The surface this binder covers is mostly helical, a mix of leucines, aromatic rings and charged side chains. It belongs to a putative RNA polymerase ECF-subfamily sigma factor from Actinomycetes, and the sequence may be just one domain of that protein.

Target: MRFEDFAAARLPALVRYARLLSGDQEQARDIVQDVLARALVRWARIDRADDQYAYVRRMVTNEYLSWRRRRKLPTVPLDLAPEPSAGRPAEHSDELWRLLAGLPRQQRAVLVLRYYEGLTDHEIAEVLGCRPSTVRGYASRALATLRIELRTAPEHEGALP

Starting minibinder, 90 residues: MSEEEREERYERRLEEFAERVEGMDGVEVAVFALLRQPAGPGLSDDQKRVLKRVYNRKSKDPAYRERMRRLFRREAEKYDDGFADIFDED

The predicted pose of the binder on its target:
């Protein structure tokens, strides 16, 4: 498959996936741009993979996690963006992303890797550089938070703290 | 491989999926369904039926169920795949 055909077919899915991870549409697009640029350079190798989409999607996951670790310069305005309230400047239609954006980044990554990617806890632990028990702990806390949020009715001001 | 062997393997894989989902609680099933949106690999009709069955058994609160229907309806409108069926009342 030619890279251009892959990119045209898969760009929307990759951006949506990156948005699930990051909770931020502009960041998601930047991550996917960087990943596709690298995928172009390596396309001969990626094209030989059994599942090119899964391969490139893993590159998106790694880029997101690496970007967080490589916080570089304060010249990025608002680069200290508060992790918990990112992507919540206005209450709008995307309630799923609001719920996910409220989670700590590691907990959000675990839910997305487990349920969207379908990775095992062992595979997630390898991606995150931790133990499978740590992955289960992140998932447990993330699910506990979502149990509370999904039971409450956030459409009312009185339902929120 | 014979047709019988193919059908047997399919049923076994579906049973394994069902066992995994059965181990989830109602909120976990809802989160799983929410995150398996149509831009990636979808769920088969049999898998959706399993999720719906487990969700219906484990999530009885009417207010919670109505909230889930609203949330999934909004997400399903972005994608044309019948994703919201899992949380519809039957």
């Amino acid at each position: 498959m030619r890279f251009e055909d892959f990119a045209a077919a898969r760009l929307p899915a990759l951006v949506r996936y990156a948005r699930l991870l990051s909770g931020d549409q502009e960041q998601a697009r930047d991550i996917v741009q960087d990943v596709l640029a690298r995928a172009l350079v390596r396309w001969a190798r990626i094209d030989r993979a059994d599942d090119q989409y899964a391969y490139v999607r893993r590159m998106v996951t790694n880029e997101y996690l690496s970007w967080r670790r490589r916080r570089k310069l304060p010249t990025v305005p608002l680069d200290l963006a508060p992790e918990p309230s990112a992507g919540r400047p206005a209450e709008h239609s995307d309630e799923l992303w609001r719920l996910l954006a409220g989670l700590p980044r590691q907990q959000r990554a675990v839910l997305v890797l487990r349920y969207y990617e379908g990775l095992t806890d062992h595979e997630i632990a390898e991606v995150l550089g931790c133990r499978p028990s740590t992955v289960r702990g992140y998932a447990s806390r993330a699910l506990a938070t979502l149990r509370i949020e999904l039971r409450t009715a956030p459409e009312h001001e009185g339902a929120l703290p | 491989m014979s047709e019988e062997e193919r059908e047997e393997r399919y049923e076994r894989r579906l049973e394994e999926f069902a066992e995994r989902v059965e181990g989830m609680d109602g909120v976990e099933v809802a989160v799983f369904a929410l995150l398996r949106q149509p831009a990636g690999p979808g769920l088969s009709d049999d898998q959706k039926r399993v999720l719906k069955r487990v969700y219906n058994r484990k999530s009885k609160d009417p207010a919670y169920r109505e909230r889930m229907r609203r949330l999934f309806r909004r997400e399903a409108e972005k994608y044309d795949d019948g994703f919201a069926d899992i949380f519809d009342e039957d």

All structures and binding effects here are computed, so treat them as plausible guesses rather than measurements.

At the start, the binder's helix 2 lies against target Tyr115, Leu143 and Leu96, while its helix 4 meets target Asp94, Glu95 and Leu150. Each candidate is made from the baseline, the best design so far, and every substitution is in the binder.

The first candidate, with valine 31 to leucine, leucine 34 to tyrosine and arginine 74 to asparagine, is predicted to behave much like the baseline. The binder shifts: on helix 2, position 31 trades target Leu143 and Leu146 for Tyr115, and position 34 leaves target Leu96 to hydrogen-bond with Arg147. On helix 4, Asn74 gives up the salt bridge to target Glu95. Gains and losses seem to cancel, and nothing is kept.

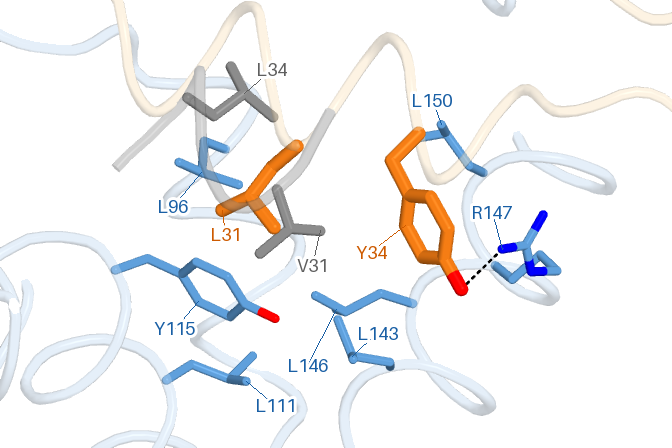
Valine 31 to leucine and leucine 34 to tyrosine, old side chains gray and new ones orange, with target residues including Leu96, Tyr115 and Arg147 in blue. Each close-up shows one of several predicted models, with close polar atoms joined by dashes; some don't hold up in repeat predictions, and the text doesn't count them.

The glutamate 28 to tyrosine candidate is, all told, expected to bind far more weakly. Glu28, on helix 2, hydrogen-bonds to target Tyr115 and rests against Leu143. The candidate has no reliable placement, but a bulky ring plausibly cannot reproduce the carboxylate's geometry. Glutamate stays.

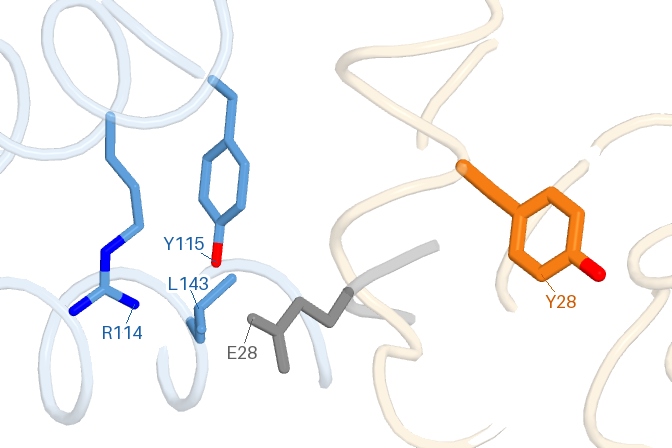
Glutamate 28 to tyrosine, overlaid on the earlier pose beside target Arg114, Tyr115 and Leu143.

With lysine 78 to glutamate, the modelled binder engages the target less strongly than the baseline does. Lys78, on helix 4, forms a salt bridge with target Asp94. The new pose is uncertain, though reversing the charge presumably turns attraction into repulsion. Lysine is retained.

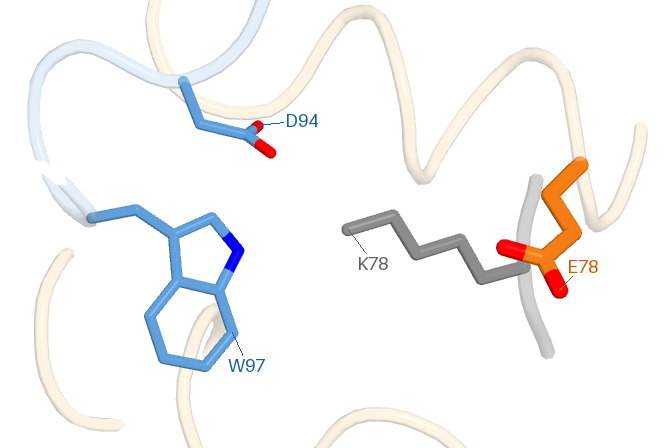
Lysine 78 to glutamate near target Asp94 and Trp97.

Leucine 34 to glutamine: likely a far poorer binder, by prediction. Leu34 leans on target Leu96, and with glutamine no convincing complex emerges, so it is dropped. An amide probably suits this greasy spot badly, whereas the tyrosine tolerated earlier, alongside other substitutions, offers a ring and finds another partner.

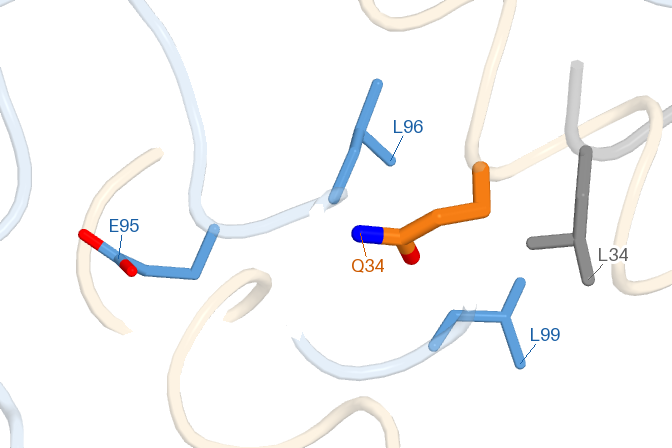
Leucine 34 to glutamine beside target Glu95, Leu96 and Leu99.

The binder bearing proline 38 to leucine is predicted to engage the target far more tightly, and becomes the baseline. Pro38, on helix 2, makes no lasting contact, whereas leucine nestles against target Leu20, Leu96 and Trp97. The pose adjusts, bringing binder Leu34 onto target Leu99 and binder Leu35 onto target Val112, although binder Arg36 loses its hydrogen bond to the target Tyr116 backbone. Covering this hydrophobic patch probably drives the gain, and removing a proline may also help the helix.

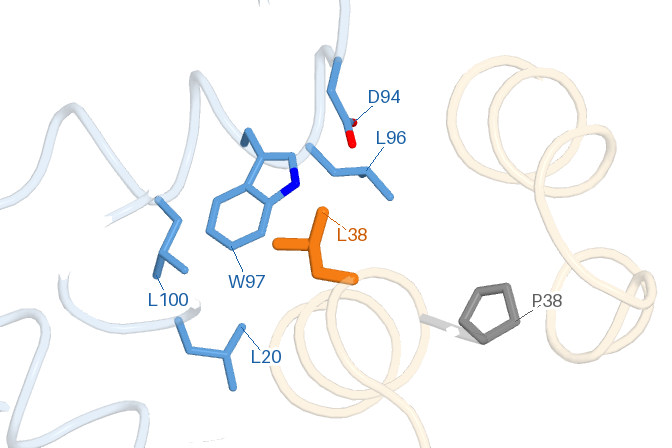
Proline 38 to leucine among target Leu20, Leu96 and Trp97, with the old binder overlaid on the new pose.

A candidate combining aspartate 25 to arginine, leucine 34 to lysine and glycine 40 to leucine behaves as a badly compromised binder in the prediction, with no dependable pose, and is discarded. In the baseline, loop residue Asp25 pairs with target Arg147, Leu34 touches target Leu96 and Leu99, and the backbone of loop residue Gly40 hydrogen-bonds to target Tyr116. Repulsion, a buried charge or a strained loop could each be responsible.

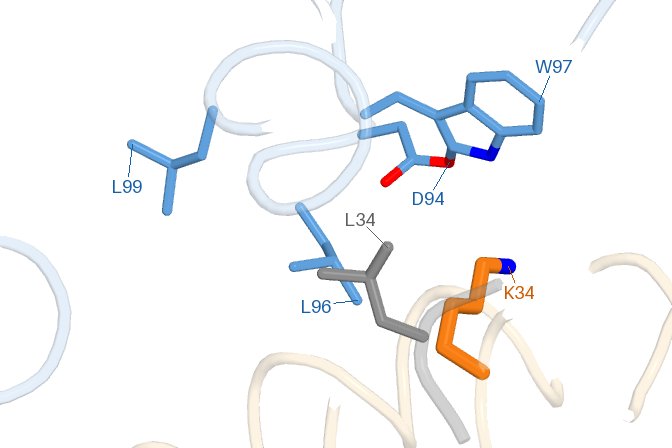
Leucine 34 to lysine near target Leu96 and Leu99.

Overall, the valine 27 to leucine candidate shows about the same computed binding as the baseline. The longer helix 2 side chain still meets target Arg147 and also reaches Leu143, but binder Arg67 loses a hydrogen bond to the target Arg151 backbone. It looks like an even trade, and valine stays.

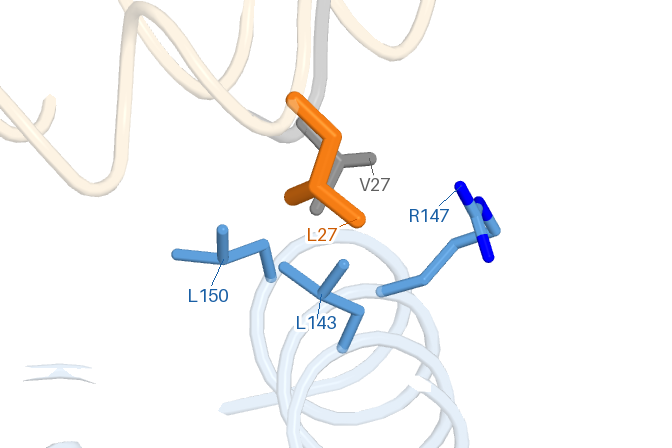
Valine 27 to leucine beside target Leu143 and Arg147.

With valine 27 to glutamate, phenylalanine 32 to alanine and leucine 38 to proline, the binder is expected to engage the target far less strongly than the baseline does. The old residues, all on helix 2, cover target Arg147, Tyr115 and the patch around Trp97, respectively. The candidate cannot be placed with confidence and is set aside. Losing so much nonpolar surface is a likely cause, though the blame cannot be divided.

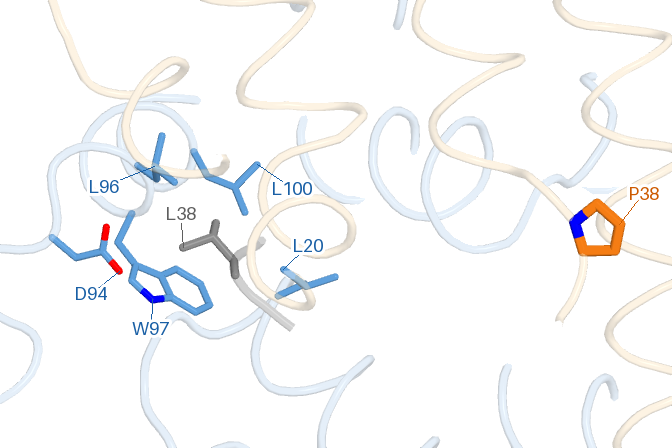
Leucine 38 to proline, overlaid on the earlier pose near target Leu20, Leu96 and Trp97.

Phenylalanine 32 to leucine with leucine 38 to proline: a much poorer predicted binder, and not kept. Leu32 still touches target Tyr115, but Pro38 lets go of target Leu20, Leu96 and Trp97, and binder Leu34 and Leu35 shed contacts too. Given the earlier single substitution at position 38, proline is the likelier culprit.

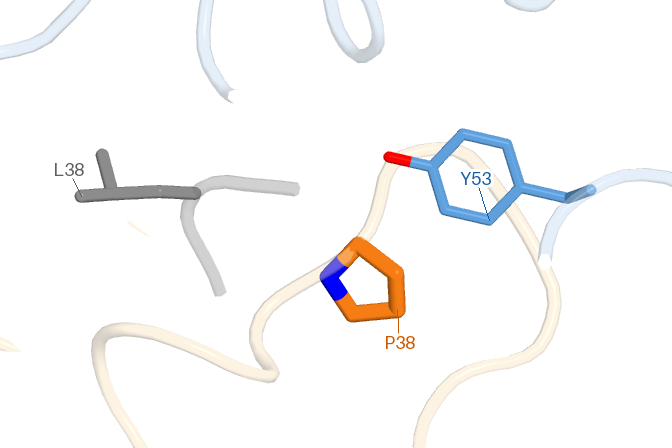
Leucine 38 to proline with target Tyr53, the old binder overlaid on the new pose.

The binder bearing leucine 38 to threonine, arginine 70 to histidine and glutamate 75 to valine is modelled as engaging far less tightly, so the baseline stands. Of leucine's partners, Thr38 keeps only target Leu96. On helix 4, His70 loses the salt bridge to target Glu155, and Val75 no longer reaches target Leu96. Threonine may be too short and polar, but the other losses could matter too.

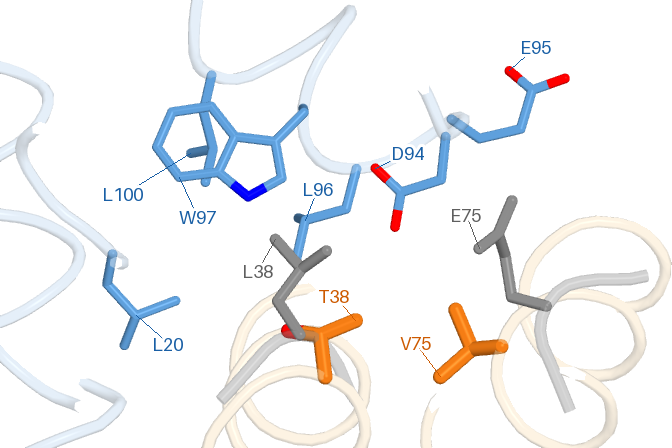
Leucine 38 to threonine and glutamate 75 to valine near target Leu20, Leu96 and Trp97.

The arginine 36 to histidine candidate behaves as the baseline's equal in the prediction. Either side chain lies against target Tyr116, suggesting that this helix 2 contact needs no full positive charge. The binder's Leu38 backbone gains a hydrogen bond to target Arg19 without evident benefit, and histidine is not adopted.

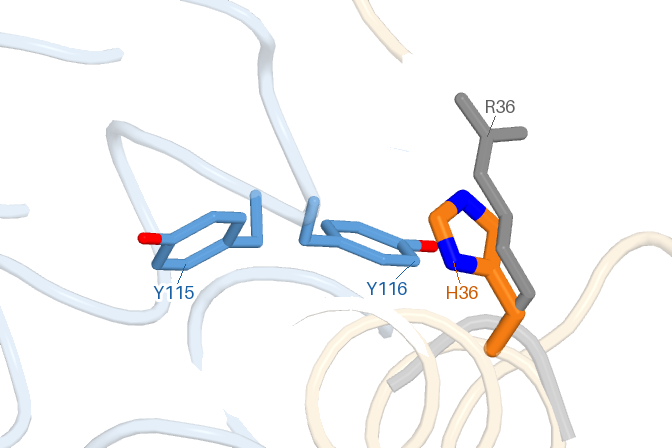
Arginine 36 to histidine next to target Tyr115 and Tyr116.

Taken together, valine 27 to isoleucine, glutamate 28 to lysine and valine 31 to alanine give far weaker computed binding, and are rejected. In the baseline, Val27 meets target Arg147, while Glu28 and Val31 both hold target Tyr115. With no trustworthy new pose, one can only suspect the loss of glutamate's hydrogen bond, a positive charge near target Arg114, or a gap left by alanine.

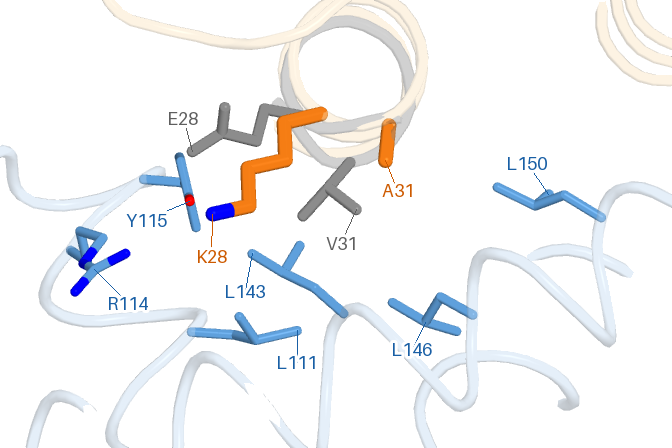
Valine 31 to alanine and glutamate 28 to lysine, overlaid on the earlier pose near target Arg114, Tyr115 and Leu143.

The candidate with valine 27 to leucine, phenylalanine 32 to valine and leucine 34 to isoleucine is predicted to engage the target more strongly, and all three enter the baseline. Leu27 adds target Leu143 to its Arg147 contact, Val32 keeps target Tyr115, and Ile34 holds target Leu96 while releasing Leu99. Binder Arg36 regains its hydrogen bond to the target Tyr116 backbone. Since Leu27 alone is neutral, the gain presumably involves a better fit at position 32 or 34, or the combination.

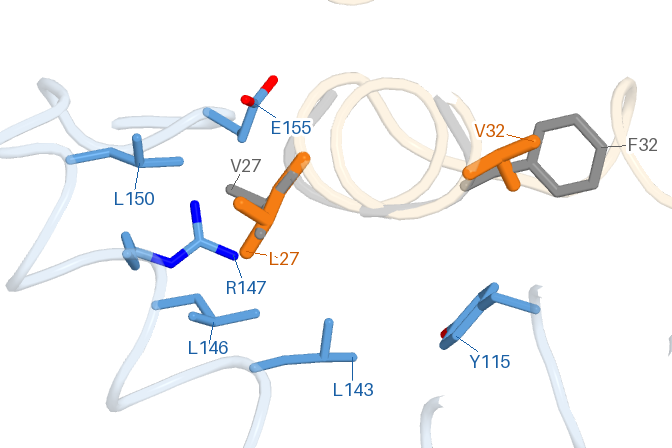
Valine 27 to leucine and phenylalanine 32 to valine beside target Tyr115, Leu143 and Arg147.

Leucine 35 to isoleucine, leucine 38 to tyrosine and leucine 71 to histidine: expected to be a far poorer binder, and none is kept. On helix 2, Ile35 swaps target Val112 and Tyr115 for Leu111, and Tyr38 loses target Leu96 and Leu100 while reaching Ser93. On helix 4, His71 leaves target Glu95 and Leu96 for Leu150. The leucines probably match this surface better in shape, though their separate roles are unresolved.

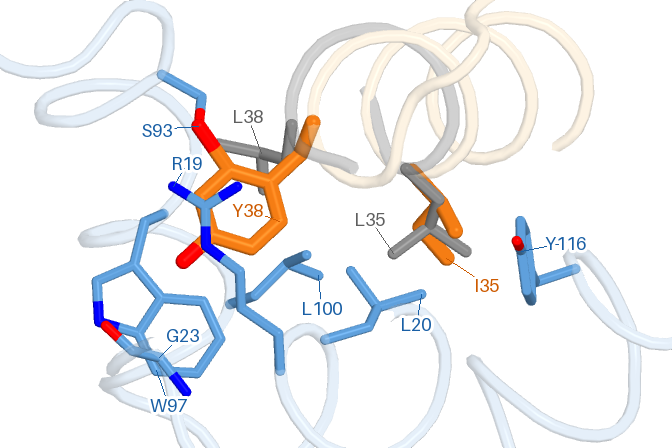
Leucine 38 to tyrosine and leucine 35 to isoleucine among target Leu20, Trp97, Leu100 and Tyr116.

The binder bearing glutamate 15 to arginine and tyrosine 64 to leucine is predicted to engage the target more tightly, and both are carried forward. Position 15, on helix 1, has no persistent target contact before or after. Tyr64, on helix 4, has none in the baseline either, and leucine only grazes target Leu150. Elsewhere, binder Asp61 now meets target Arg151, and binder Arg67 hydrogen-bonds to the target Glu149 backbone. The substituted residues' own contacts do not explain the gain, which may be indirect.

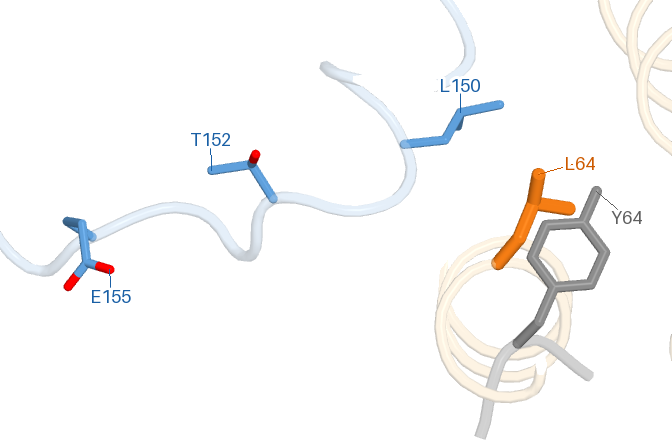
Tyrosine 64 to leucine near target Leu150, Thr152 and Glu155.

That candidate is the best overall, with a confidently modelled interface and far better predicted binding than the start. Its new residues are Arg15, Leu27, Val32, Ile34, Leu38 and Leu64.

Final design: MSEEEREERYERRLREFAERVEGMDGLEVAVVAILRQLAGPGLSDDQKRVLKRVYNRKSKDPALRERMRRLFRREAEKYDDGFADIFDED

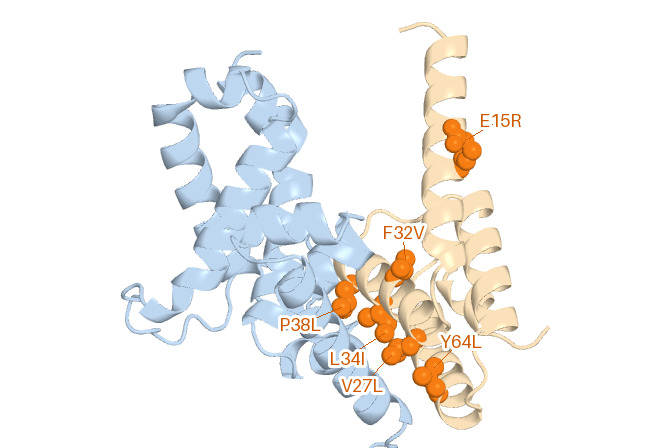
The final complex, target pale blue and binder pale orange, with side chains that differ from the start as orange spheres.

For this target, the predictions favor an aliphatic face on the binder's helix 2. The clearest preference is leucine at position 38, covering target Leu20, Leu96, Trp97 and Leu100. Beside it, binder Leu35 reaches target Val112, Tyr115 and Tyr116, with nonpolar side chains at positions 27, 31, 32 and 34 completing the face. Around that core, they favor binder Glu28 against target Arg114 and Tyr115, and keeping lysine at position 78. On helix 4, binder Arg67 and Arg74 pair with target Glu95 and binder Leu71 covers target Leu96, though none is tested alone. The predictions argue against proline at 38, glutamine at 34, tyrosine at 28 and glutamate at 78. Less directly, from combined substitutions, they also disfavor lysine at 28 or 34 and threonine or tyrosine at 38.